Side-chain replacements in a nanobody against a permuted papain-like amidase

The target was a permuted papain-like amidase of the YaeF/Yiix C92 family, from Alcaligenaceae: MSVDGLLVQRYDRRLNNCLHFAALAWERLTGDRGLVSVREDDIAGMRGVMRRYLLIKGPTAVPSIVLLDTLSGEPHIGVCYRRRLLHLTEAGASFFPFDLAASTYRNPRFYVCR

The starting nanobody, numbered sequentially along its chain, was: QVQLQESGGGLEQAGDSLRLSCAASGLTSSIKTAGWFRQAPGKEREFVAYINLNDGFTYYTNSVKGRFTISRDNAKNTVYLQMNSLKPEDTAVYYCARDTGETVAIEAEDYDYWGQGTQVTVSS

All structures and binding effects described here were computed, and none was measured in a laboratory.

The first trial made Y59L/T103V/E109Q in the starting design, and predicted binding was reduced. Tyr59, in CDR2, had rested against the target's Leu54, Val112 and Arg114 and hydrogen-bonded to its Cys113 backbone, whereas leucine reached only Leu54. In CDR3, Val103 kept threonine's contacts with target Ile56 and Lys57, while Gln109 stayed against target Arg83 but lost the salt bridge. Either loss could have contributed, and the starting design was kept.

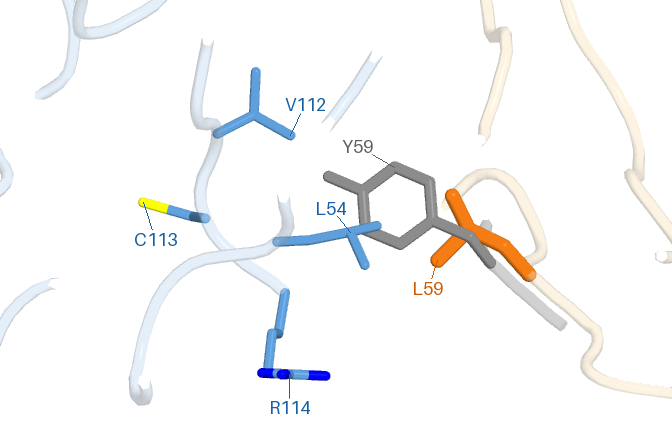
Y59L beside target Leu54, Val112, Cys113 and Arg114, with the old side chain gray, the new one orange and target residues blue. In every panel, a dashed line is a polar contact in that particular model; only those that persist from model to model count as bonds in the text.

Trial 2, Y59T/T103Q/D110T, gave lower predicted affinity than the starting design. Like leucine, Thr59 touched only target Leu54. Gln103 kept target Lys57 but lost Ile56, and Thr110 lay against that lysine as aspartate had. The loss shared with the first trial suggested that tyrosine's long, hydroxyl-tipped ring was useful, although neither trial isolated it.

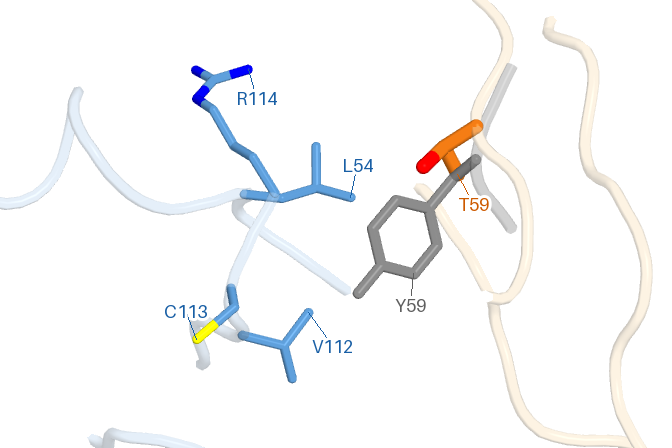
Y59T with target Leu54, Val112, Cys113 and Arg114.

With F57L/V104D/E107Q/D110I in trial 3, predicted binding was greatly reduced, and the nanobody could not be placed reliably on the target. Val104 had sat against target Leu54 and Ile56, with a main-chain hydrogen bond to Lys57, so aspartate may have put a charge on a surface ill suited to it. The other replacements altered residues touching the target's Leu54, Lys57, Thr60 and Ala61, leaving the cause uncertain.

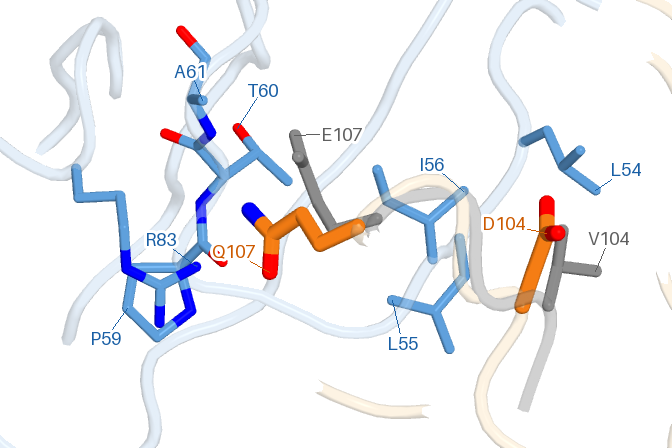
V104D/E107Q overlaid on the earlier design's pose, with target Leu54, Leu55, Ile56, Pro59, Thr60, Ala61 and Arg83.

Trial 4 made the single CDR2 replacement N54S, which left predicted binding essentially unchanged. Neither asparagine nor serine made a persistent contact with the target, so exchanging these small polar side chains probably had little to act on. The replacement was not carried forward.

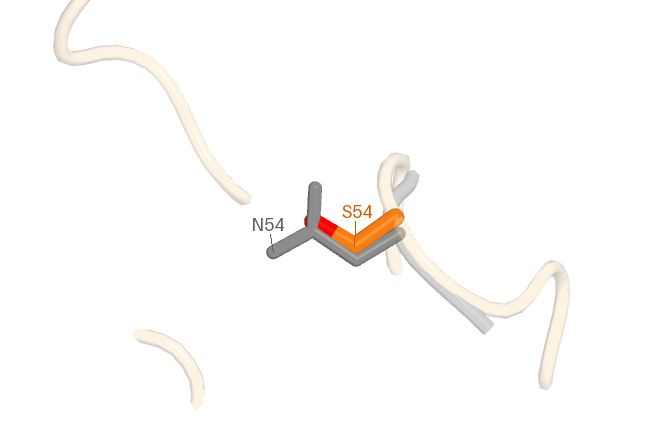
N54S, with no target residue near enough to be drawn.

In trial 5, E109R improved predicted binding. The contacts did not explain this. Glutamate had formed a salt bridge with target Arg83, whereas arginine lay against it with two positive charges close together, and the binder's Glu107 also lost its hydrogen bond to the target's Val62 backbone. A salt bridge from position 109 was apparently dispensable. This variant became the best design so far.

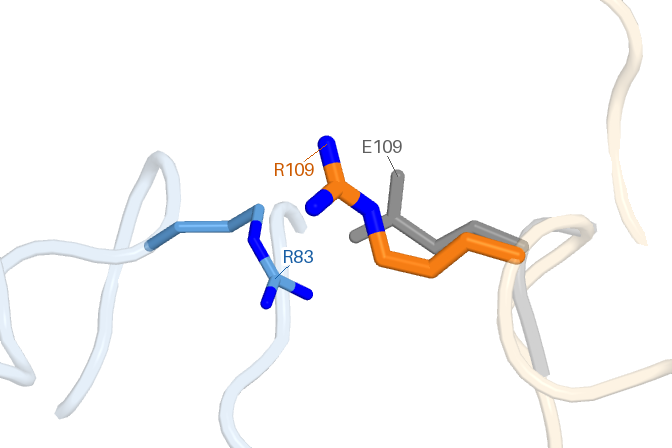
E109R next to target Arg83.

Trial 6 added F57M/Y59F/A105T/D110L to that design, and predicted affinity was much lower. No dependable binding arrangement emerged, so the new contacts were unknown. Phenylalanine at 59 lacked the hydroxyl that could bond to the target's Cys113 backbone, and methionine at 57 removed a ring from target Leu54. Ala105 had only grazed target Lys57, while Leu110 took away a negative charge beside it. These effects could not be separated.

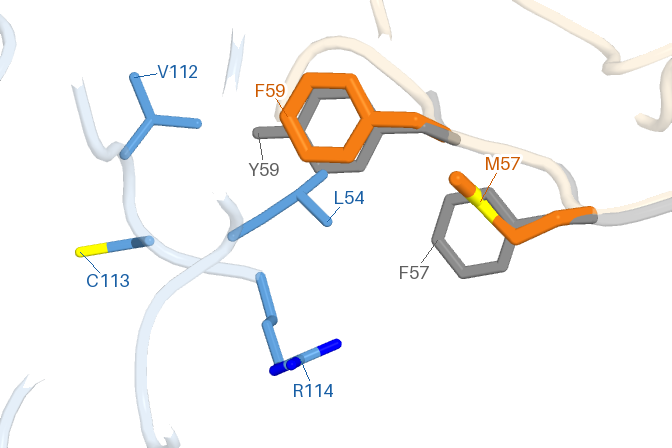
Y59F/F57M with target Leu54, Val112, Cys113 and Arg114.

F57Y/I106F/E107G, in trial 7, sharply reduced predicted binding and left the nanobody's position uncertain. Phe57 had touched target Leu54 and Ile106 had touched target Ile56, and both became bulkier. Glycine removed the Glu107 side chain, which had lain along target Thr60 and Ala61 and bonded to the latter's backbone. Crowding, the loss of that anchor or a more flexible CDR3 were all plausible causes.

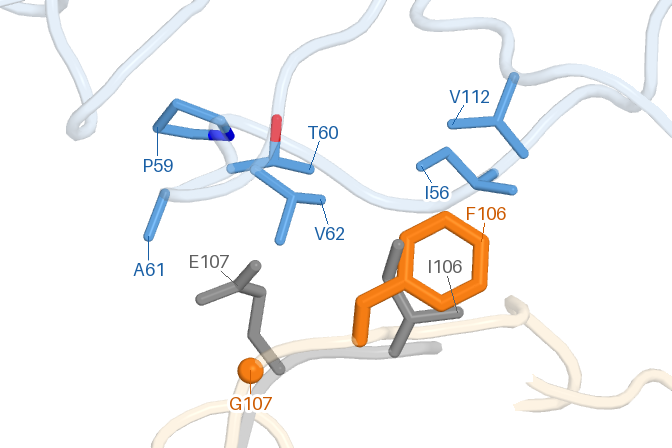
I106F/E107G overlaid on the earlier design's pose, with target Ile56, Pro59, Thr60, Ala61, Val62 and Val112.

Trial 8 introduced F57W/Y59L/R109S, and predicted affinity was far lower, with no trustworthy model of the complex. Both CDR2 rings on target Leu54 were altered, one enlarged and the other exchanged for the leucine that had made fewer contacts in the first trial. Serine at 109 may also have been too short to lie against target Arg83. The E109R variant remained the best design so far.

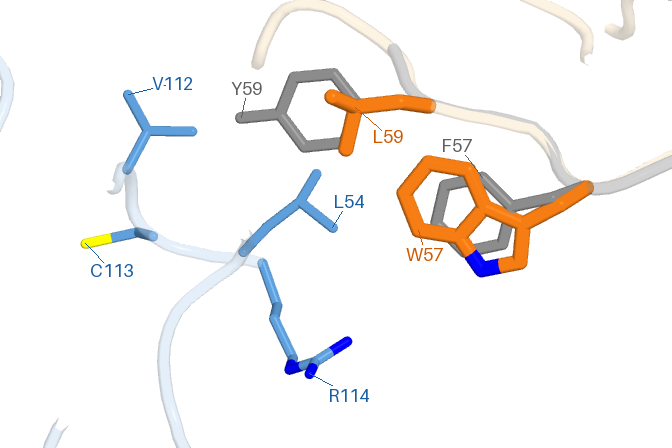
Y59L/F57W overlaid on the earlier design's pose, with target Leu54, Val112, Cys113 and Arg114.

Trial 9 introduced T103M/E107D/R109Y/D110S, all in CDR3, and predicted affinity was higher. The longer Met103 kept target Ile56 and Lys57 and also reached Leu55. Asp107 no longer lay against target Ala61, but retained the hydrogen bond to its backbone and the contact with Thr60, and gained a salt bridge to Arg83. Tyr109 rested on that arginine without bringing a like charge, and Ser110 stayed against target Lys57. Broader nonpolar contact and better charge pairing were reasonable explanations, although no single replacement could be credited. All four were carried forward.

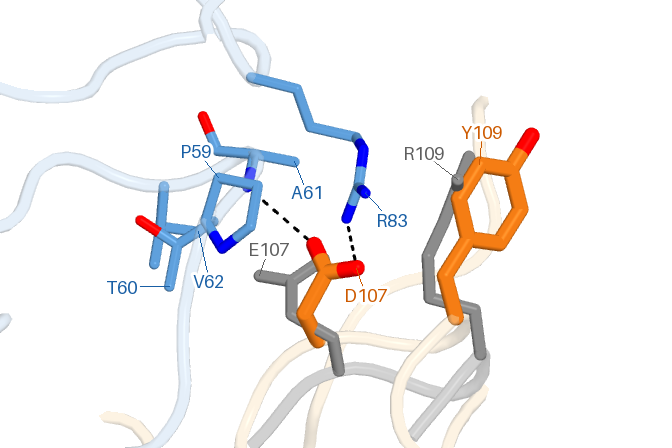
E107D/R109Y with target Pro59, Thr60, Ala61, Val62 and Arg83.

After D99P/D107T/Y109F/S110A in trial 10, predicted binding was greatly reduced and the model found no convincing placement. Threonine could not reproduce the salt bridge from Asp107 to target Arg83. Positions 109 and 110, which had touched target Arg83 and Lys57 respectively, each lost a hydroxyl. Asp99 had only brushed that lysine, but proline there could have reshaped CDR3.

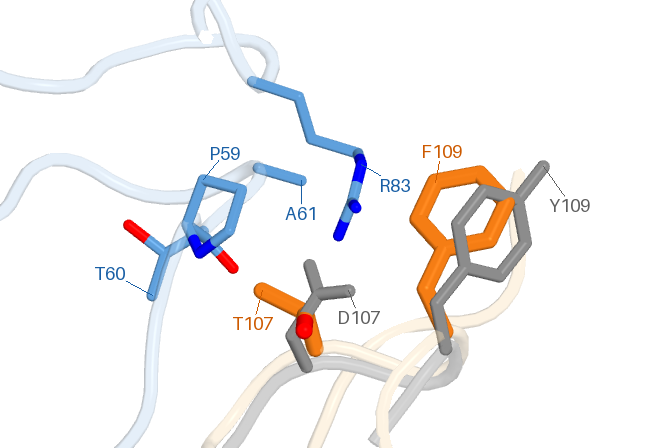
D107T/Y109F overlaid on the earlier design's pose, with target Pro59, Thr60, Ala61 and Arg83.

Trial 11 applied T33A/G101D/A108E to the trial 9 design and improved predicted binding. None of the original residues had made lasting contact with the target, and Ala33 in CDR1 still made none. In CDR3, however, Asp101 now lay against target Lys57 and formed a salt bridge with it, while Glu108 formed one with target Arg83. Placing acids beside these basic residues probably helped, though the replacements were not tested separately. This became the best design so far.

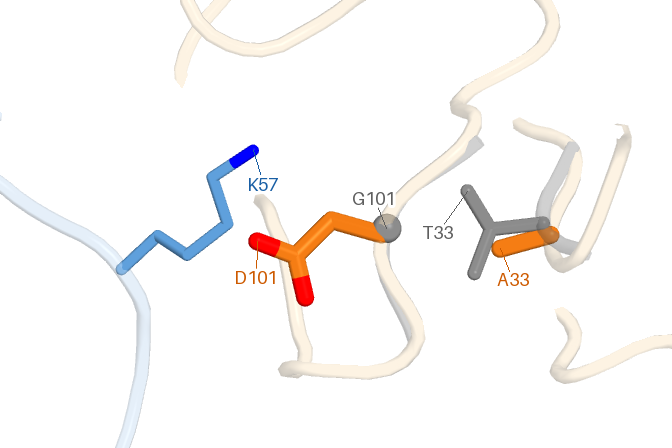
G101D/T33A with target Lys57.

V104Y alone, in trial 12, gave much lower predicted affinity and no reliable docking. Valine had fitted against target Leu54 and Ile56 while its backbone bonded to that of Lys57. Where main chains approach so closely, room for a side chain can be limited, and the large tyrosine ring probably could not fit without disturbing the pairing.

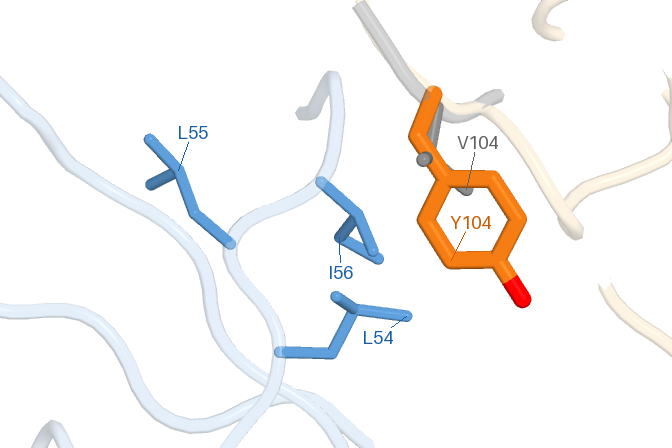
V104Y beside target Leu54, Leu55 and Ile56.

Trial 13 combined F57Y/D101G/D107E/S110D, and predicted binding was strongly reduced, with the nanobody shifting on the target. Tyr57 still touched target Leu54, but Gly101 lost the contact and salt bridge with target Lys57. Glu107 kept the bond to the target's Ala61 backbone while losing Thr60 and Arg83. Asp110 touched target Lys57 without the hydrogen bond that the Ser110 backbone had been making. Weaker engagement of both basic residues was a likely contributor.

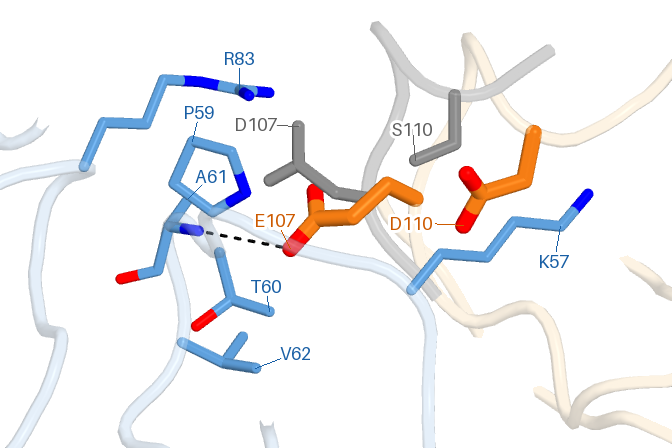
D107E/S110D with target Lys57, Pro59, Thr60, Ala61, Val62 and Arg83.

Trial 14 made D107E by itself, and predicted affinity was lower. Glutamate retained the contact with target Thr60, the bond to the Ala61 backbone and the Arg83 salt bridge. It even added packing against Ala61, while the binder's Tyr109 gained hydrogen bonds to the backbone of target Gly58 and Pro59. The contacts therefore did not account for the result, but the shorter aspartate was preferred and stayed.

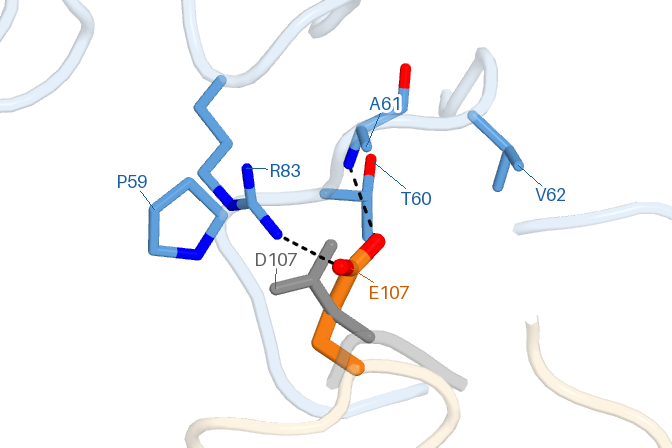
D107E with target Pro59, Thr60, Ala61, Val62 and Arg83.

In trial 15, Y59N/D101S/D107N reduced predicted binding severely, and no credible bound structure was obtained. The neutral replacements at 101 and 107 removed charges that had paired with target Lys57 and Arg83. Asparagine at 59 was also probably too small to span target Leu54, Val112 and Arg114 as tyrosine had. Several parts of the interface were thus affected at once.

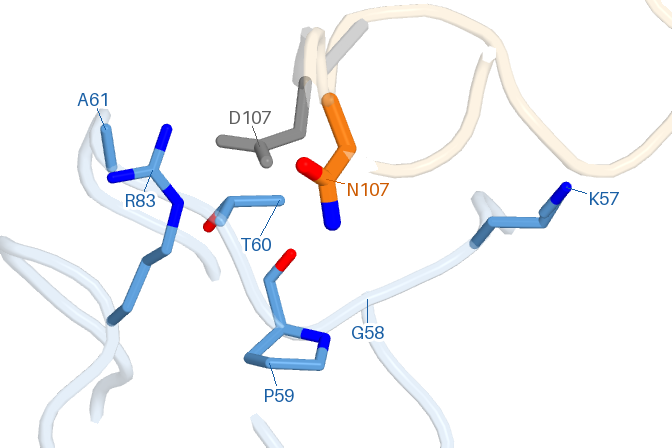
D107N overlaid on the earlier design's pose, with target Lys57, Gly58, Pro59, Thr60, Ala61 and Arg83.

The sole replacement in trial 16 was F57L, which gave lower predicted affinity. Phenylalanine in this CDR2 position had rested on target Leu54, whereas leucine made no consistent contact. Both are hydrophobic, so the reach and broad face of the ring seemed to be what mattered. Phe57 was retained.

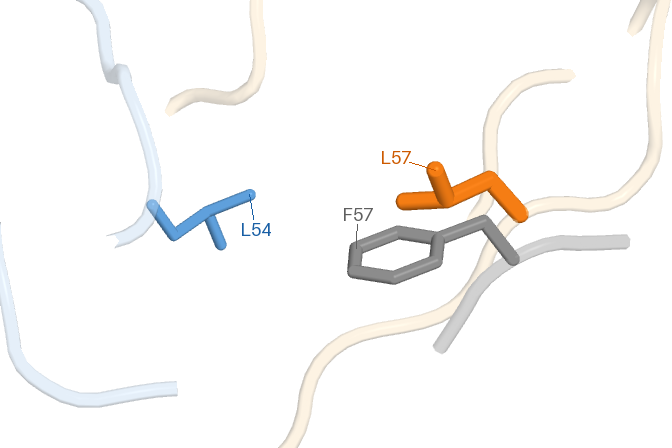
F57L beside target Leu54.

Trial 17 brought together D101G/V104L/E108G/Y109E, and predicted affinity was far lower. Leu104 preserved valine's contacts with target Leu54 and Ile56 and the main-chain bond to Lys57. Both glycines lost touch with the target, removing salt bridges to its Lys57 and Arg83. Glu109 lay against Arg83 and formed a new salt bridge, but that did not rescue the combination. The result was consistent with useful acids at 101 and 108, although added loop flexibility or the other replacements could also have mattered.

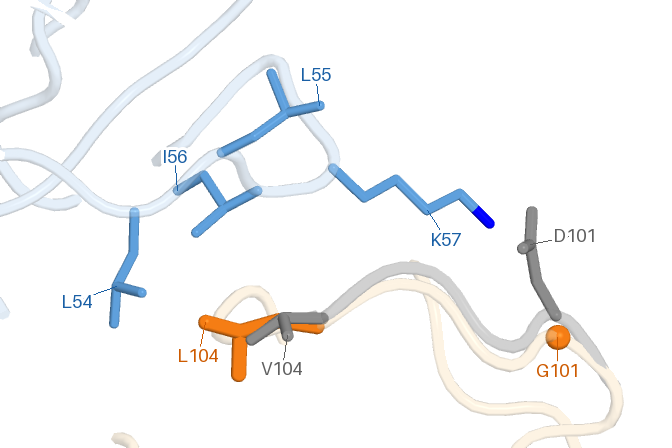
V104L/D101G with target Leu54, Leu55, Ile56 and Lys57.

When trial 18 made D107N alone, predicted binding was greatly reduced and the nanobody had no well-defined placement. Aspartate had touched target Thr60, bonded to the Ala61 backbone and paired with Arg83. Asparagine is nearly the same size but neutral, so the result pointed to the carboxylate as the important feature. This replacement could by itself have been enough to cause the large loss in trial 15.

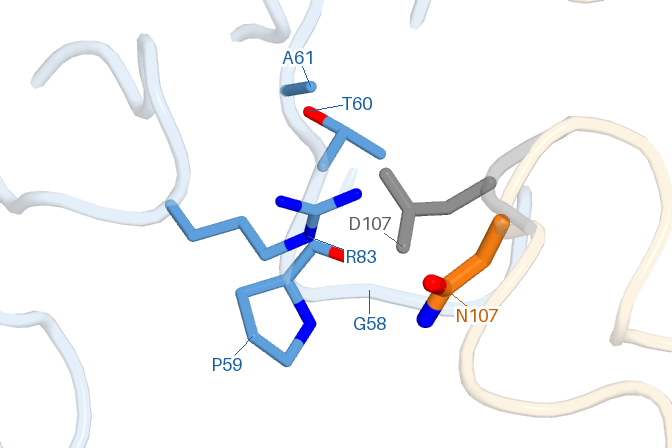
D107N overlaid on the earlier design's pose, with target Gly58, Pro59, Thr60, Ala61 and Arg83.

Trial 19, V104T/I106Y/Y109F, gave much lower predicted affinity, and the complex could not be modelled with confidence. Threonine resembles valine in shape but introduced a hydroxyl at a position that had faced target Leu54 and Ile56. Tyrosine added bulk where Ile106 had met target Ile56 and Thr60, and Phe109 removed the hydroxyl from the ring beside target Arg83. Misplaced polarity or crowding may have been responsible.

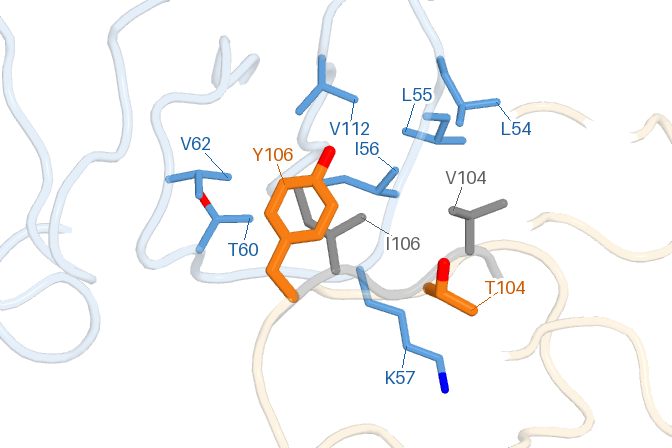
I106Y/V104T with target Leu54, Leu55, Ile56, Lys57, Thr60, Val62 and Val112.

The best design overall came from trial 11. It carried T33A/G101D/T103M/E107D/A108E/E109Y/D110S relative to the start, with much higher predicted affinity and a confidently modelled interface. Its sequence was: QVQLQESGGGLEQAGDSLRLSCAASGLTSSIKAAGWFRQAPGKEREFVAYINLNDGFTYYTNSVKGRFTISRDNAKNTVYLQMNSLKPEDTAVYYCARDTDEMVAIDEYSYDYWGQGTQVTVSS

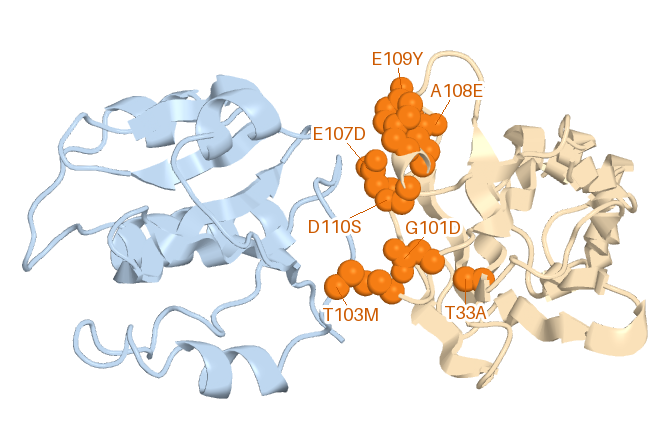
The whole final complex, with the target pale blue, the binder pale orange and side chains that differ from the start as orange spheres.

Taken together, the predictions favored a binder that covered the nonpolar loop residues around target Leu54 and Ile56 and set acids beside target Lys57 and Arg83. In CDR2, this meant a phenylalanine ring at 57 and a tyrosine at 59 reaching the target's Val112, Cys113 and Arg114, although the tyrosine was only ever replaced in combination. In CDR3, they favored Met103 along target Leu55 to Lys57, a compact hydrophobic Val104 with its main-chain hydrogen bond, and aliphatic Ile106.

Among the charged positions, the clearest predicted preference was at 107, where aspartate was favored over glutamate and strongly over asparagine. Asp107 and Glu108 paired with target Arg83, with Tyr109 resting against it, though position 109 needed no negative charge. Asp99 and Asp101 paired with target Lys57, supported by the backbone of the binder's Ser110. The predictions argued most directly against neutralizing 107, putting a bulky ring at 104 or exchanging the ring at 57 for leucine. With less certainty, they also disfavored smaller side chains at 59, polar ones at 104, aromatic ones at 106 and removal of the acids at 101 and 108.